The target is a DUF2849 domain-containing protein from Hyphomicrobiales.

Target sequence: MKVITANRLLDGEAVWLGANVTWVERLAFAEVYEGKEAVADALTVARQAEADQKIVGAYDMDVTVEDGVIAAKRLRERIRAAGPTTHPQLGKQSGLASA

Starting binder sequence: SNAAKKMARILILLKFYFNAVDMLKGAKKFERKFPGKLSKKAIRAAKRLKKRGKKIIKELSKDPDVMKLKKEVFAADGDDDQ

All structures and binding effects described here come from computation, not measurement.

## Position 22

With glutamate in place of the binder's Asp22, predicted binding is weaker. From the first helix, aspartate forms salt bridges with the target's Arg76 and Arg80. Glutamate keeps the bridge to Arg76 but only rests against Arg80 and Tyr59, suggesting that the shorter acid is better placed to engage both arginines.

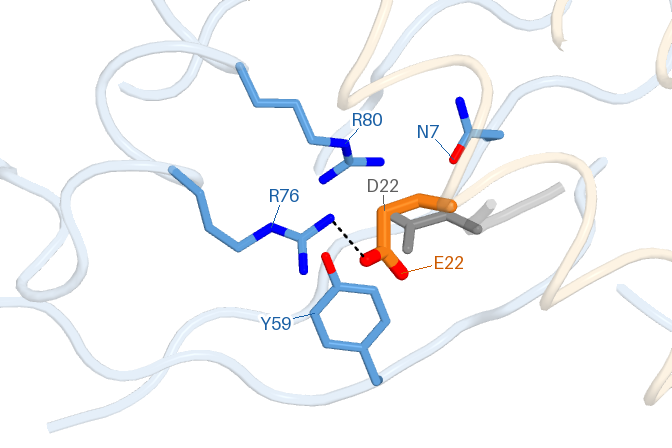
Glutamate in place of Asp22 near target Tyr59, Arg76 and Arg80, with the old side chain gray, the new one orange and target residues blue. Here and below, any dashes link polar atoms that lie close in one sampled model; the text goes by what most predictions agree on, which may be fewer bonds.

## Position 76

Tyrosine in place of the binder's Ala76 is expected to give a stronger binder. Alanine, in the third helix, only grazes the target's Arg74, whereas tyrosine packs against its Leu75, plausibly covering exposed hydrophobic surface. This variant becomes the running best.

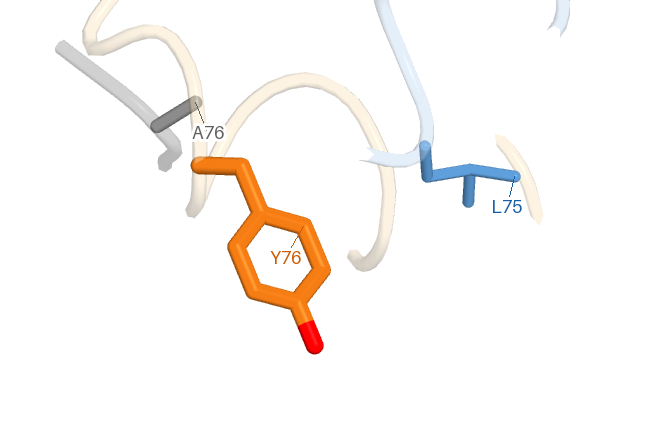
Tyrosine in place of Ala76 beside target Leu75, with the old binder laid onto the new pose.

## Positions 19 and 77

A variant with glutamine in place of Asn19 and glutamate in place of Asp77 has weaker predicted binding. Both longer side chains add hydrogen bonds to the target's backbone, glutamine at Gly12 and glutamate at Leu75 and Arg76. These gains do not explain the decline, and both replacements are dropped.

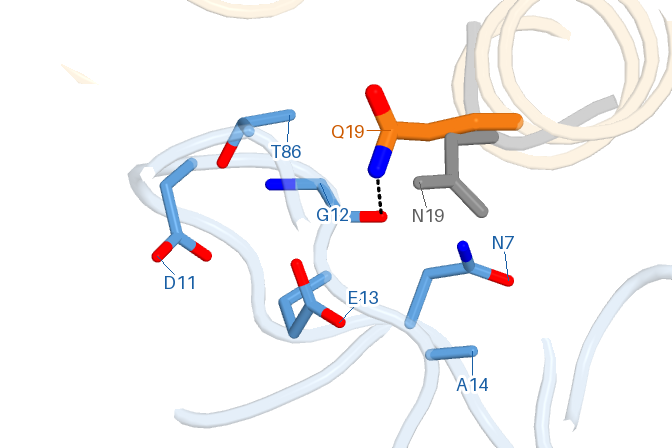
Glutamine in place of Asn19 near target Asn7, Gly12 and Glu13.

## Position 15

Arginine in place of Lys15 makes predicted binding much weaker. Lysine, in the first helix, pairs with the target's Glu13 and hydrogen-bonds to the backbone of Pro84. Arginine keeps the salt bridge, bonds to the Thr85 backbone instead, and lies against Ile79, Arg80 and Gly83. Positive charge is evidently insufficient, and this pocket may suit lysine's smaller tip.

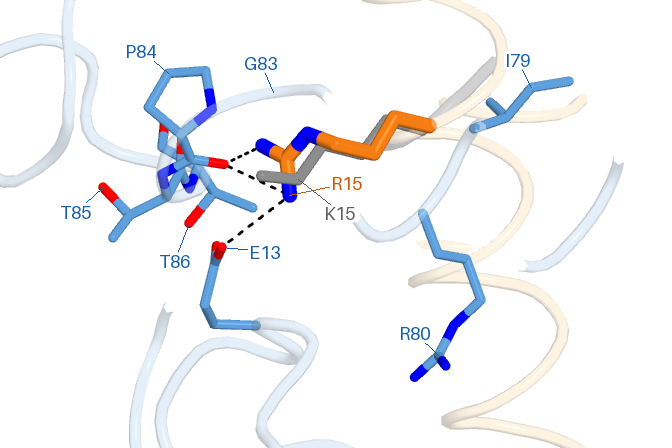
Arginine in place of Lys15 among target Glu13, Ile79, Arg80, Pro84 and Thr85.

## Position 49

Predicted binding weakens with glutamate in place of Leu49. Leucine, in the second helix, packs against the target's Asp11, which glutamate scarcely reaches. The lost nonpolar fit is a likely cost, perhaps compounded by bringing two acids together.

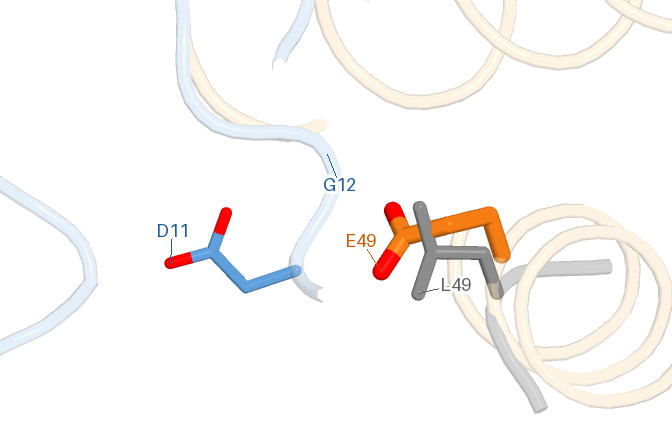
Glutamate in place of Leu49 near target Asp11 and Gly12.

## Positions 15 and 45

Tyrosine in place of Lys15, together with valine in place of Ala45, is expected to make a weaker binder. Tyrosine packs broadly against the target, including Ile79, Pro84 and Lys92, but exchanges the Glu13 salt bridge for a hydrogen bond and loses the bond to the Pro84 backbone. Valine touches the target's Asp11, where alanine touches Leu10. Either replacement could be responsible.

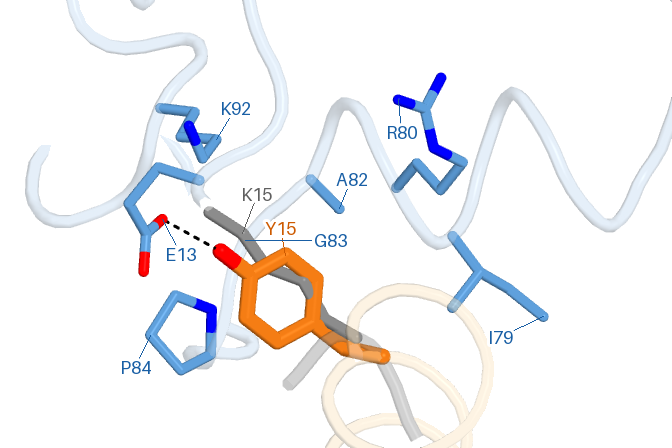
Tyrosine in place of Lys15 among target Glu13, Ile79, Pro84 and Lys92.

## Positions 38 and 41

With threonine in place of Leu38 and isoleucine in place of Lys41, predicted binding is far weaker. Leu38, in the loop before the second helix, packs on the target's Leu9, while Lys41 merely brushes Leu10. Neither new residue holds a contact, and binder Ser39 and Ala45 also lose their links to target Gln53 and Leu10. Losing the leucine pairing is a plausible cause, though it is not isolated.

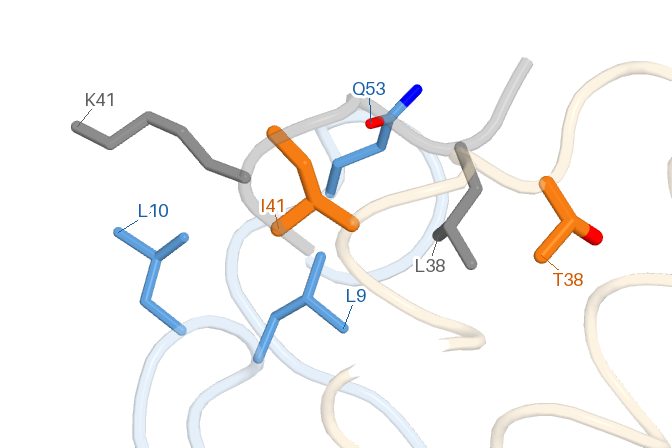
Threonine and isoleucine in place of Leu38 and Lys41, near target Leu9, Leu10 and Gln53.

## Position 49

Phenylalanine in place of Leu49 yields weaker predicted binding. The ring retains the contact with the target's Asp11 and extends to Gly12, so the contacts offer no clear explanation. Leucine's shape may matter here beyond its hydrophobicity.

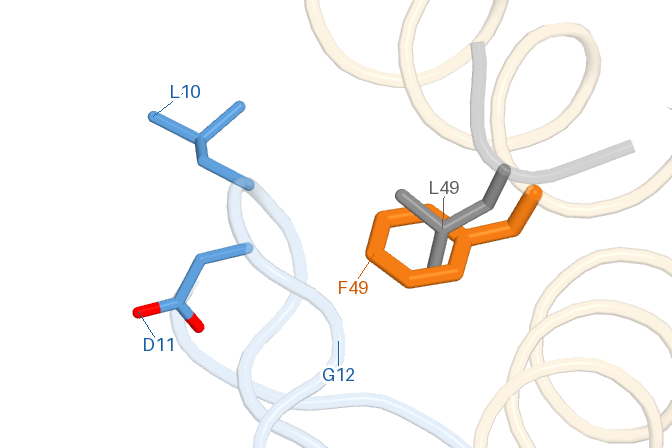
Phenylalanine in place of Leu49 near target Leu10, Asp11 and Gly12.

## Position 45

The variant with threonine in place of Ala45 is expected to be a weaker binder. Like valine earlier, threonine meets the target's Asp11 instead of Leu10. Both residues branch close to the backbone, which may suit this second-helix site less well than alanine's methyl group.

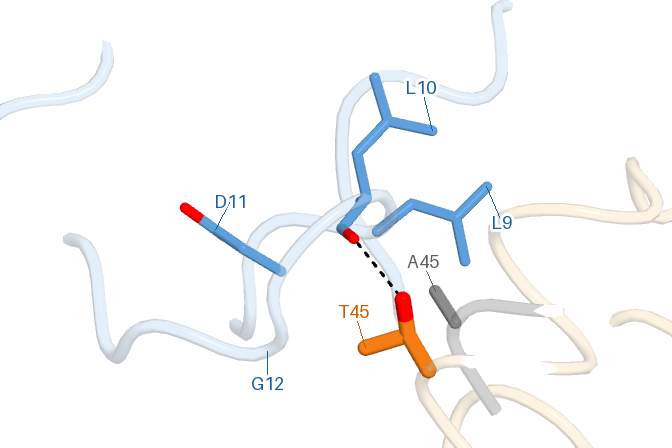
Threonine in place of Ala45 beside target Leu9, Leu10 and Asp11.

## Position 42

Threonine in place of Ala42 sharply weakens predicted binding. Alanine packs against the target's Leu9, but threonine finds no stable partner, and the binder shifts. Its Met23 also leaves Leu9, and its Lys37 loses a backbone hydrogen bond to Gln53. The second helix probably needs a small residue here to sit close to the target.

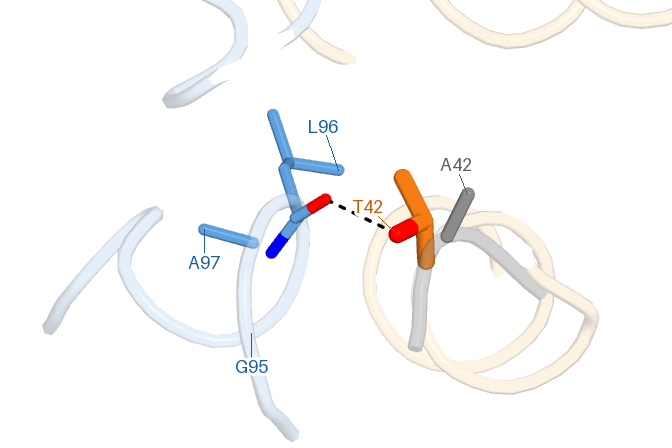
Threonine in place of Ala42 with target Gly95, Leu96 and Ala97, the old binder laid onto the new pose.

## Position 77

Predicted binding is weaker with methionine in place of Asp77. Aspartate lies against the target's Arg76, which methionine hardly touches, and the binder's nearby Val73 loses its hold on Leu75 and Arg76. The short acid may help seat the third helix.

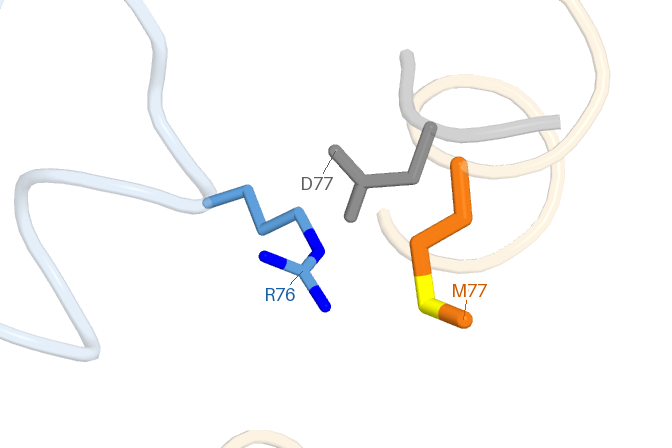
Methionine in place of Asp77 near target Arg76.

## Positions 52 and 74

Lysine in place of Arg52 and isoleucine in place of Phe74 together give much stronger predicted binding. Arg52, in the second helix, has no lasting contact, whereas lysine hydrogen-bonds to the backbone of the target's Asp11, despite lying near the like-charged Lys92. Neither residue at binder position 74 holds a target contact.

The binder also repositions. Its Asn19 now hydrogen-bonds to target Asn7 and the Gly12 backbone, and its Phe18 gains a backbone hydrogen bond with Arg76, while Lys15 gives up the Glu13 salt bridge. The new seating may explain the gain, but neither replacement can be credited alone. Both enter the running best.

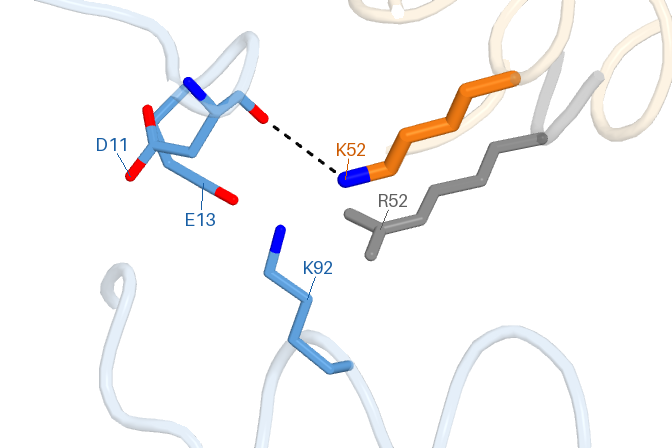
Lysine in place of Arg52 near target Asp11, Glu13 and Lys92, with the old binder laid onto the new pose.

## Position 49

Methionine in place of Leu49 is expected to produce a much weaker binder. Leucine now packs against the target's Leu9, Asp11 and Gly12, and methionine keeps only Asp11. The binder moves again, losing the hydrogen bonds just gained by Phe18 and Asn19. Leucine's compact, branched shape seems to support that arrangement.

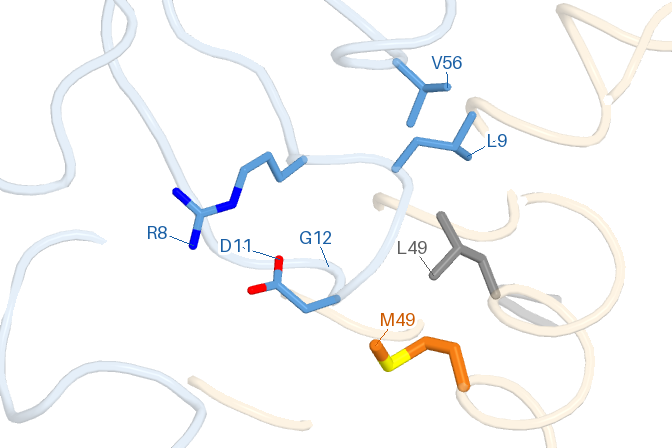
Methionine in place of Leu49 near target Leu9, Asp11 and Gly12.

## Position 48

Aspartate in place of Arg48 leaves predicted binding essentially unchanged. Arginine only skims the target's Leu10 and aspartate has no regular partner, so this second-helix site appears peripheral enough to tolerate a charge reversal. The running best keeps arginine.

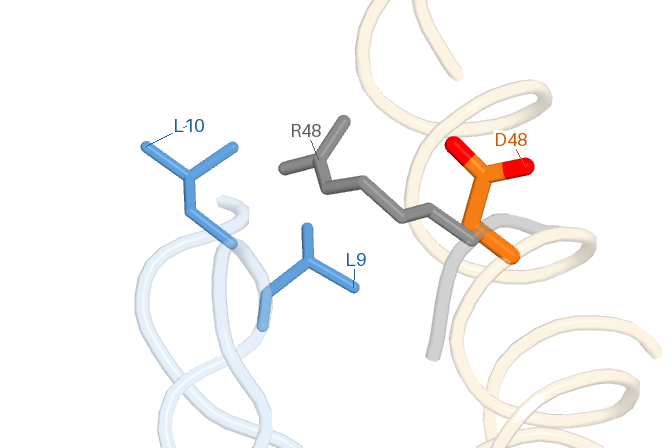
Aspartate in place of Arg48 near target Leu9 and Leu10.

## Positions 39 and 52

With isoleucine in place of Ser39 and histidine in place of Lys52, the variant is expected to be a far weaker binder. In the running best, the loop serine hydrogen-bonds to the target's Gln53 and the lysine to the Asp11 backbone. Isoleucine has no hydroxyl and histidine has less reach, but the variant cannot be placed reliably on the target, so the cause remains uncertain.

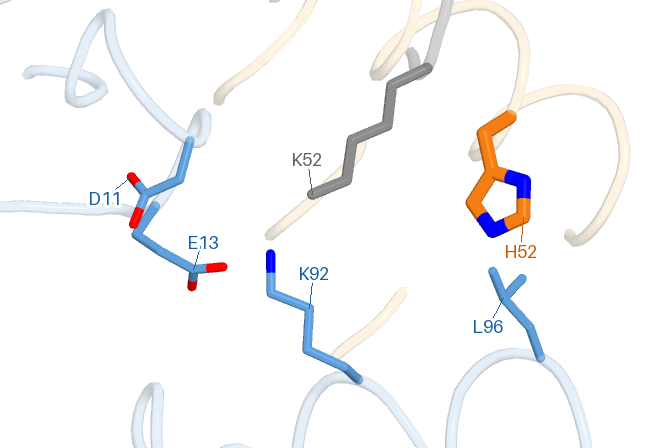
Histidine in place of Lys52 near target Asp11, Glu13 and Lys92, with the variant laid onto the earlier pose.

## Positions 15 and 49

Histidine in place of both Lys15 and Leu49 weakens predicted binding. His15 hydrogen-bonds to the target's backbone at Arg80, whereas lysine reaches Ala82 and Pro84. His49 bonds to the Leu9 and Leu10 backbone but no longer packs on Leu9 or Gly12. Binder Phe18, Asn19 and Asp22 also lose hydrogen bonds, so the new polar contacts apparently fail to repay what the pair disturbs.

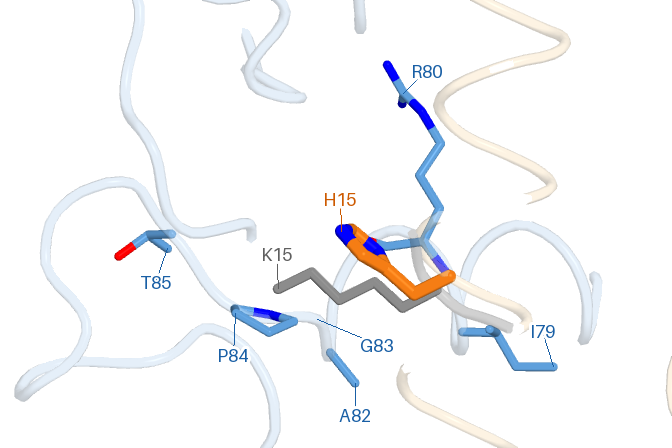
Histidine in place of Lys15 near target Arg80, Ala82, Gly83 and Pro84.

## Position 9

Predicted binding is about the same with isoleucine in place of the binder's Arg9. Neither side chain makes a persistent target contact from this part of the first helix, consistent with the neutral result. Arginine is retained.

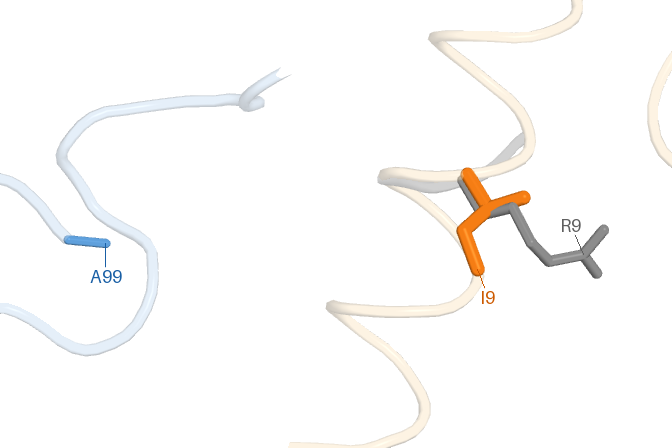
Isoleucine in place of Arg9, shown with target Ala99.

## Positions 34 and 39

Lysine in place of Phe34, combined with tyrosine in place of Ser39, gives far weaker predicted binding. Both sit in the loop between the first two helices, where phenylalanine packs on the target's Glu50 and Ala51 and serine bonds to Gln53. No dependable binding arrangement emerges for the variant. Both variants that enlarge Ser39 share this result, hinting at limited room, although each carries a second replacement.

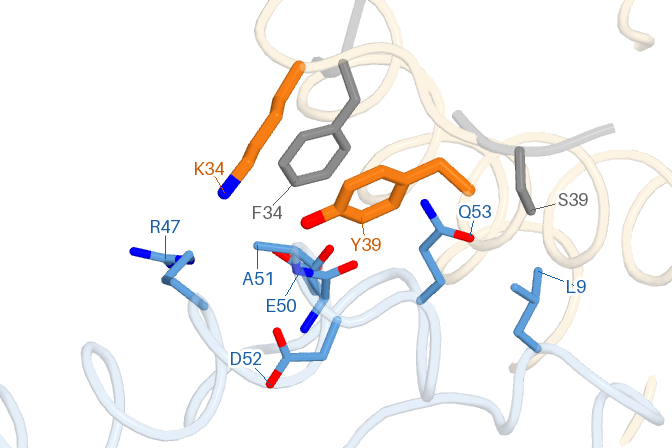
Lysine and tyrosine in place of Phe34 and Ser39 near target Glu50, Ala51 and Gln53, with the variant laid onto the earlier pose.

## Positions 11 and 33

Valine in place of Leu11 and asparagine in place of Lys33, both in the first helix, make little difference to predicted binding. Valine gives up most of leucine's contact with the target's Ile79. Asparagine loses a salt bridge to Glu50 but also removes a positive charge near Arg47, effects that may offset each other. Neither replacement is carried forward.

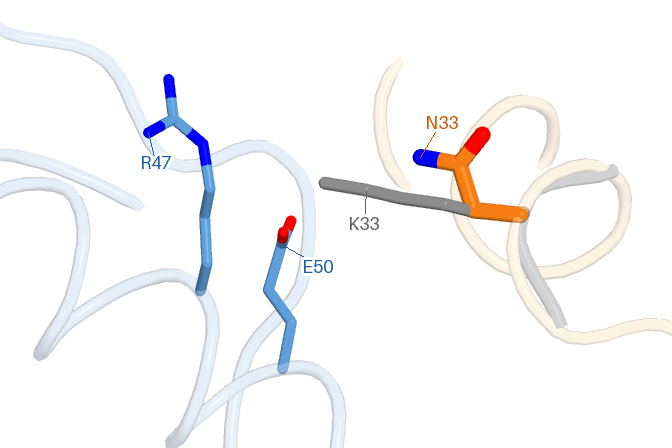
Asparagine in place of Lys33 near target Arg47 and Glu50.

## What the target favors

The best design overall has lysine in place of Arg52, isoleucine in place of Phe74 and tyrosine in place of Ala76. Its predicted binding is much stronger than that of the starting binder, and its interface is modelled with confidence.

Final binder sequence: SNAAKKMARILILLKFYFNAVDMLKGAKKFERKFPGKLSKKAIRAAKRLKKKGKKIIKELSKDPDVMKLKKEVIAYDGDDDQ

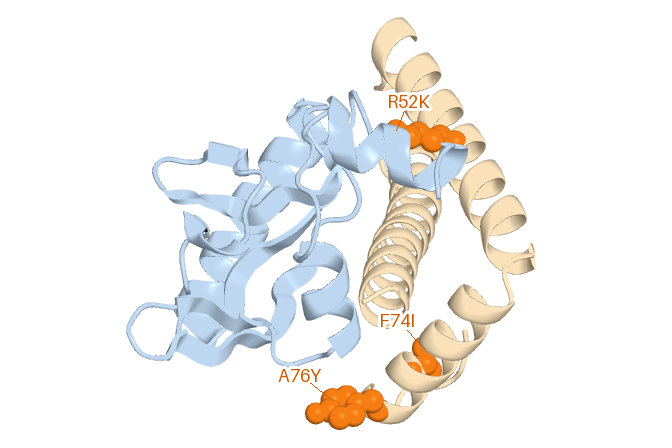
The final complex, with the target pale blue, the binder pale orange and side chains that differ from the start as orange spheres.

The predictions favor hydrophobic cover for the target's Leu75 and Ile79, supplied by binder Leu14, Phe18, Val73 and Tyr76, with Asp77 alongside. The neighboring polar surface suits closely fitted partners: aspartate at binder position 22 for target Arg76 and Arg80, asparagine at 19 for Asn7 and Gly12, and lysine at 15 for the backbone of Ala82 and Pro84.

Against the target's segment from Leu9 to Gly12, the predictions favor leucine at binder position 49, alanine at 45 and lysine at 52, the last supported only in combination with Ile74. Near target Glu50 to Gln53, they favor keeping Ala42 and, on evidence from paired replacements, Phe34, Leu38 and Ser39. Binder positions 9 and 48 appear tolerant, as do 11 and 33 when changed together.

The changes to avoid are branched residues at the two alanines, bulk at position 39, and seemingly conservative substitutes for Lys15, Asp22 or Leu49. On this target, preserving side-chain length and shape is often a better guide to predicted binding than adding contacts.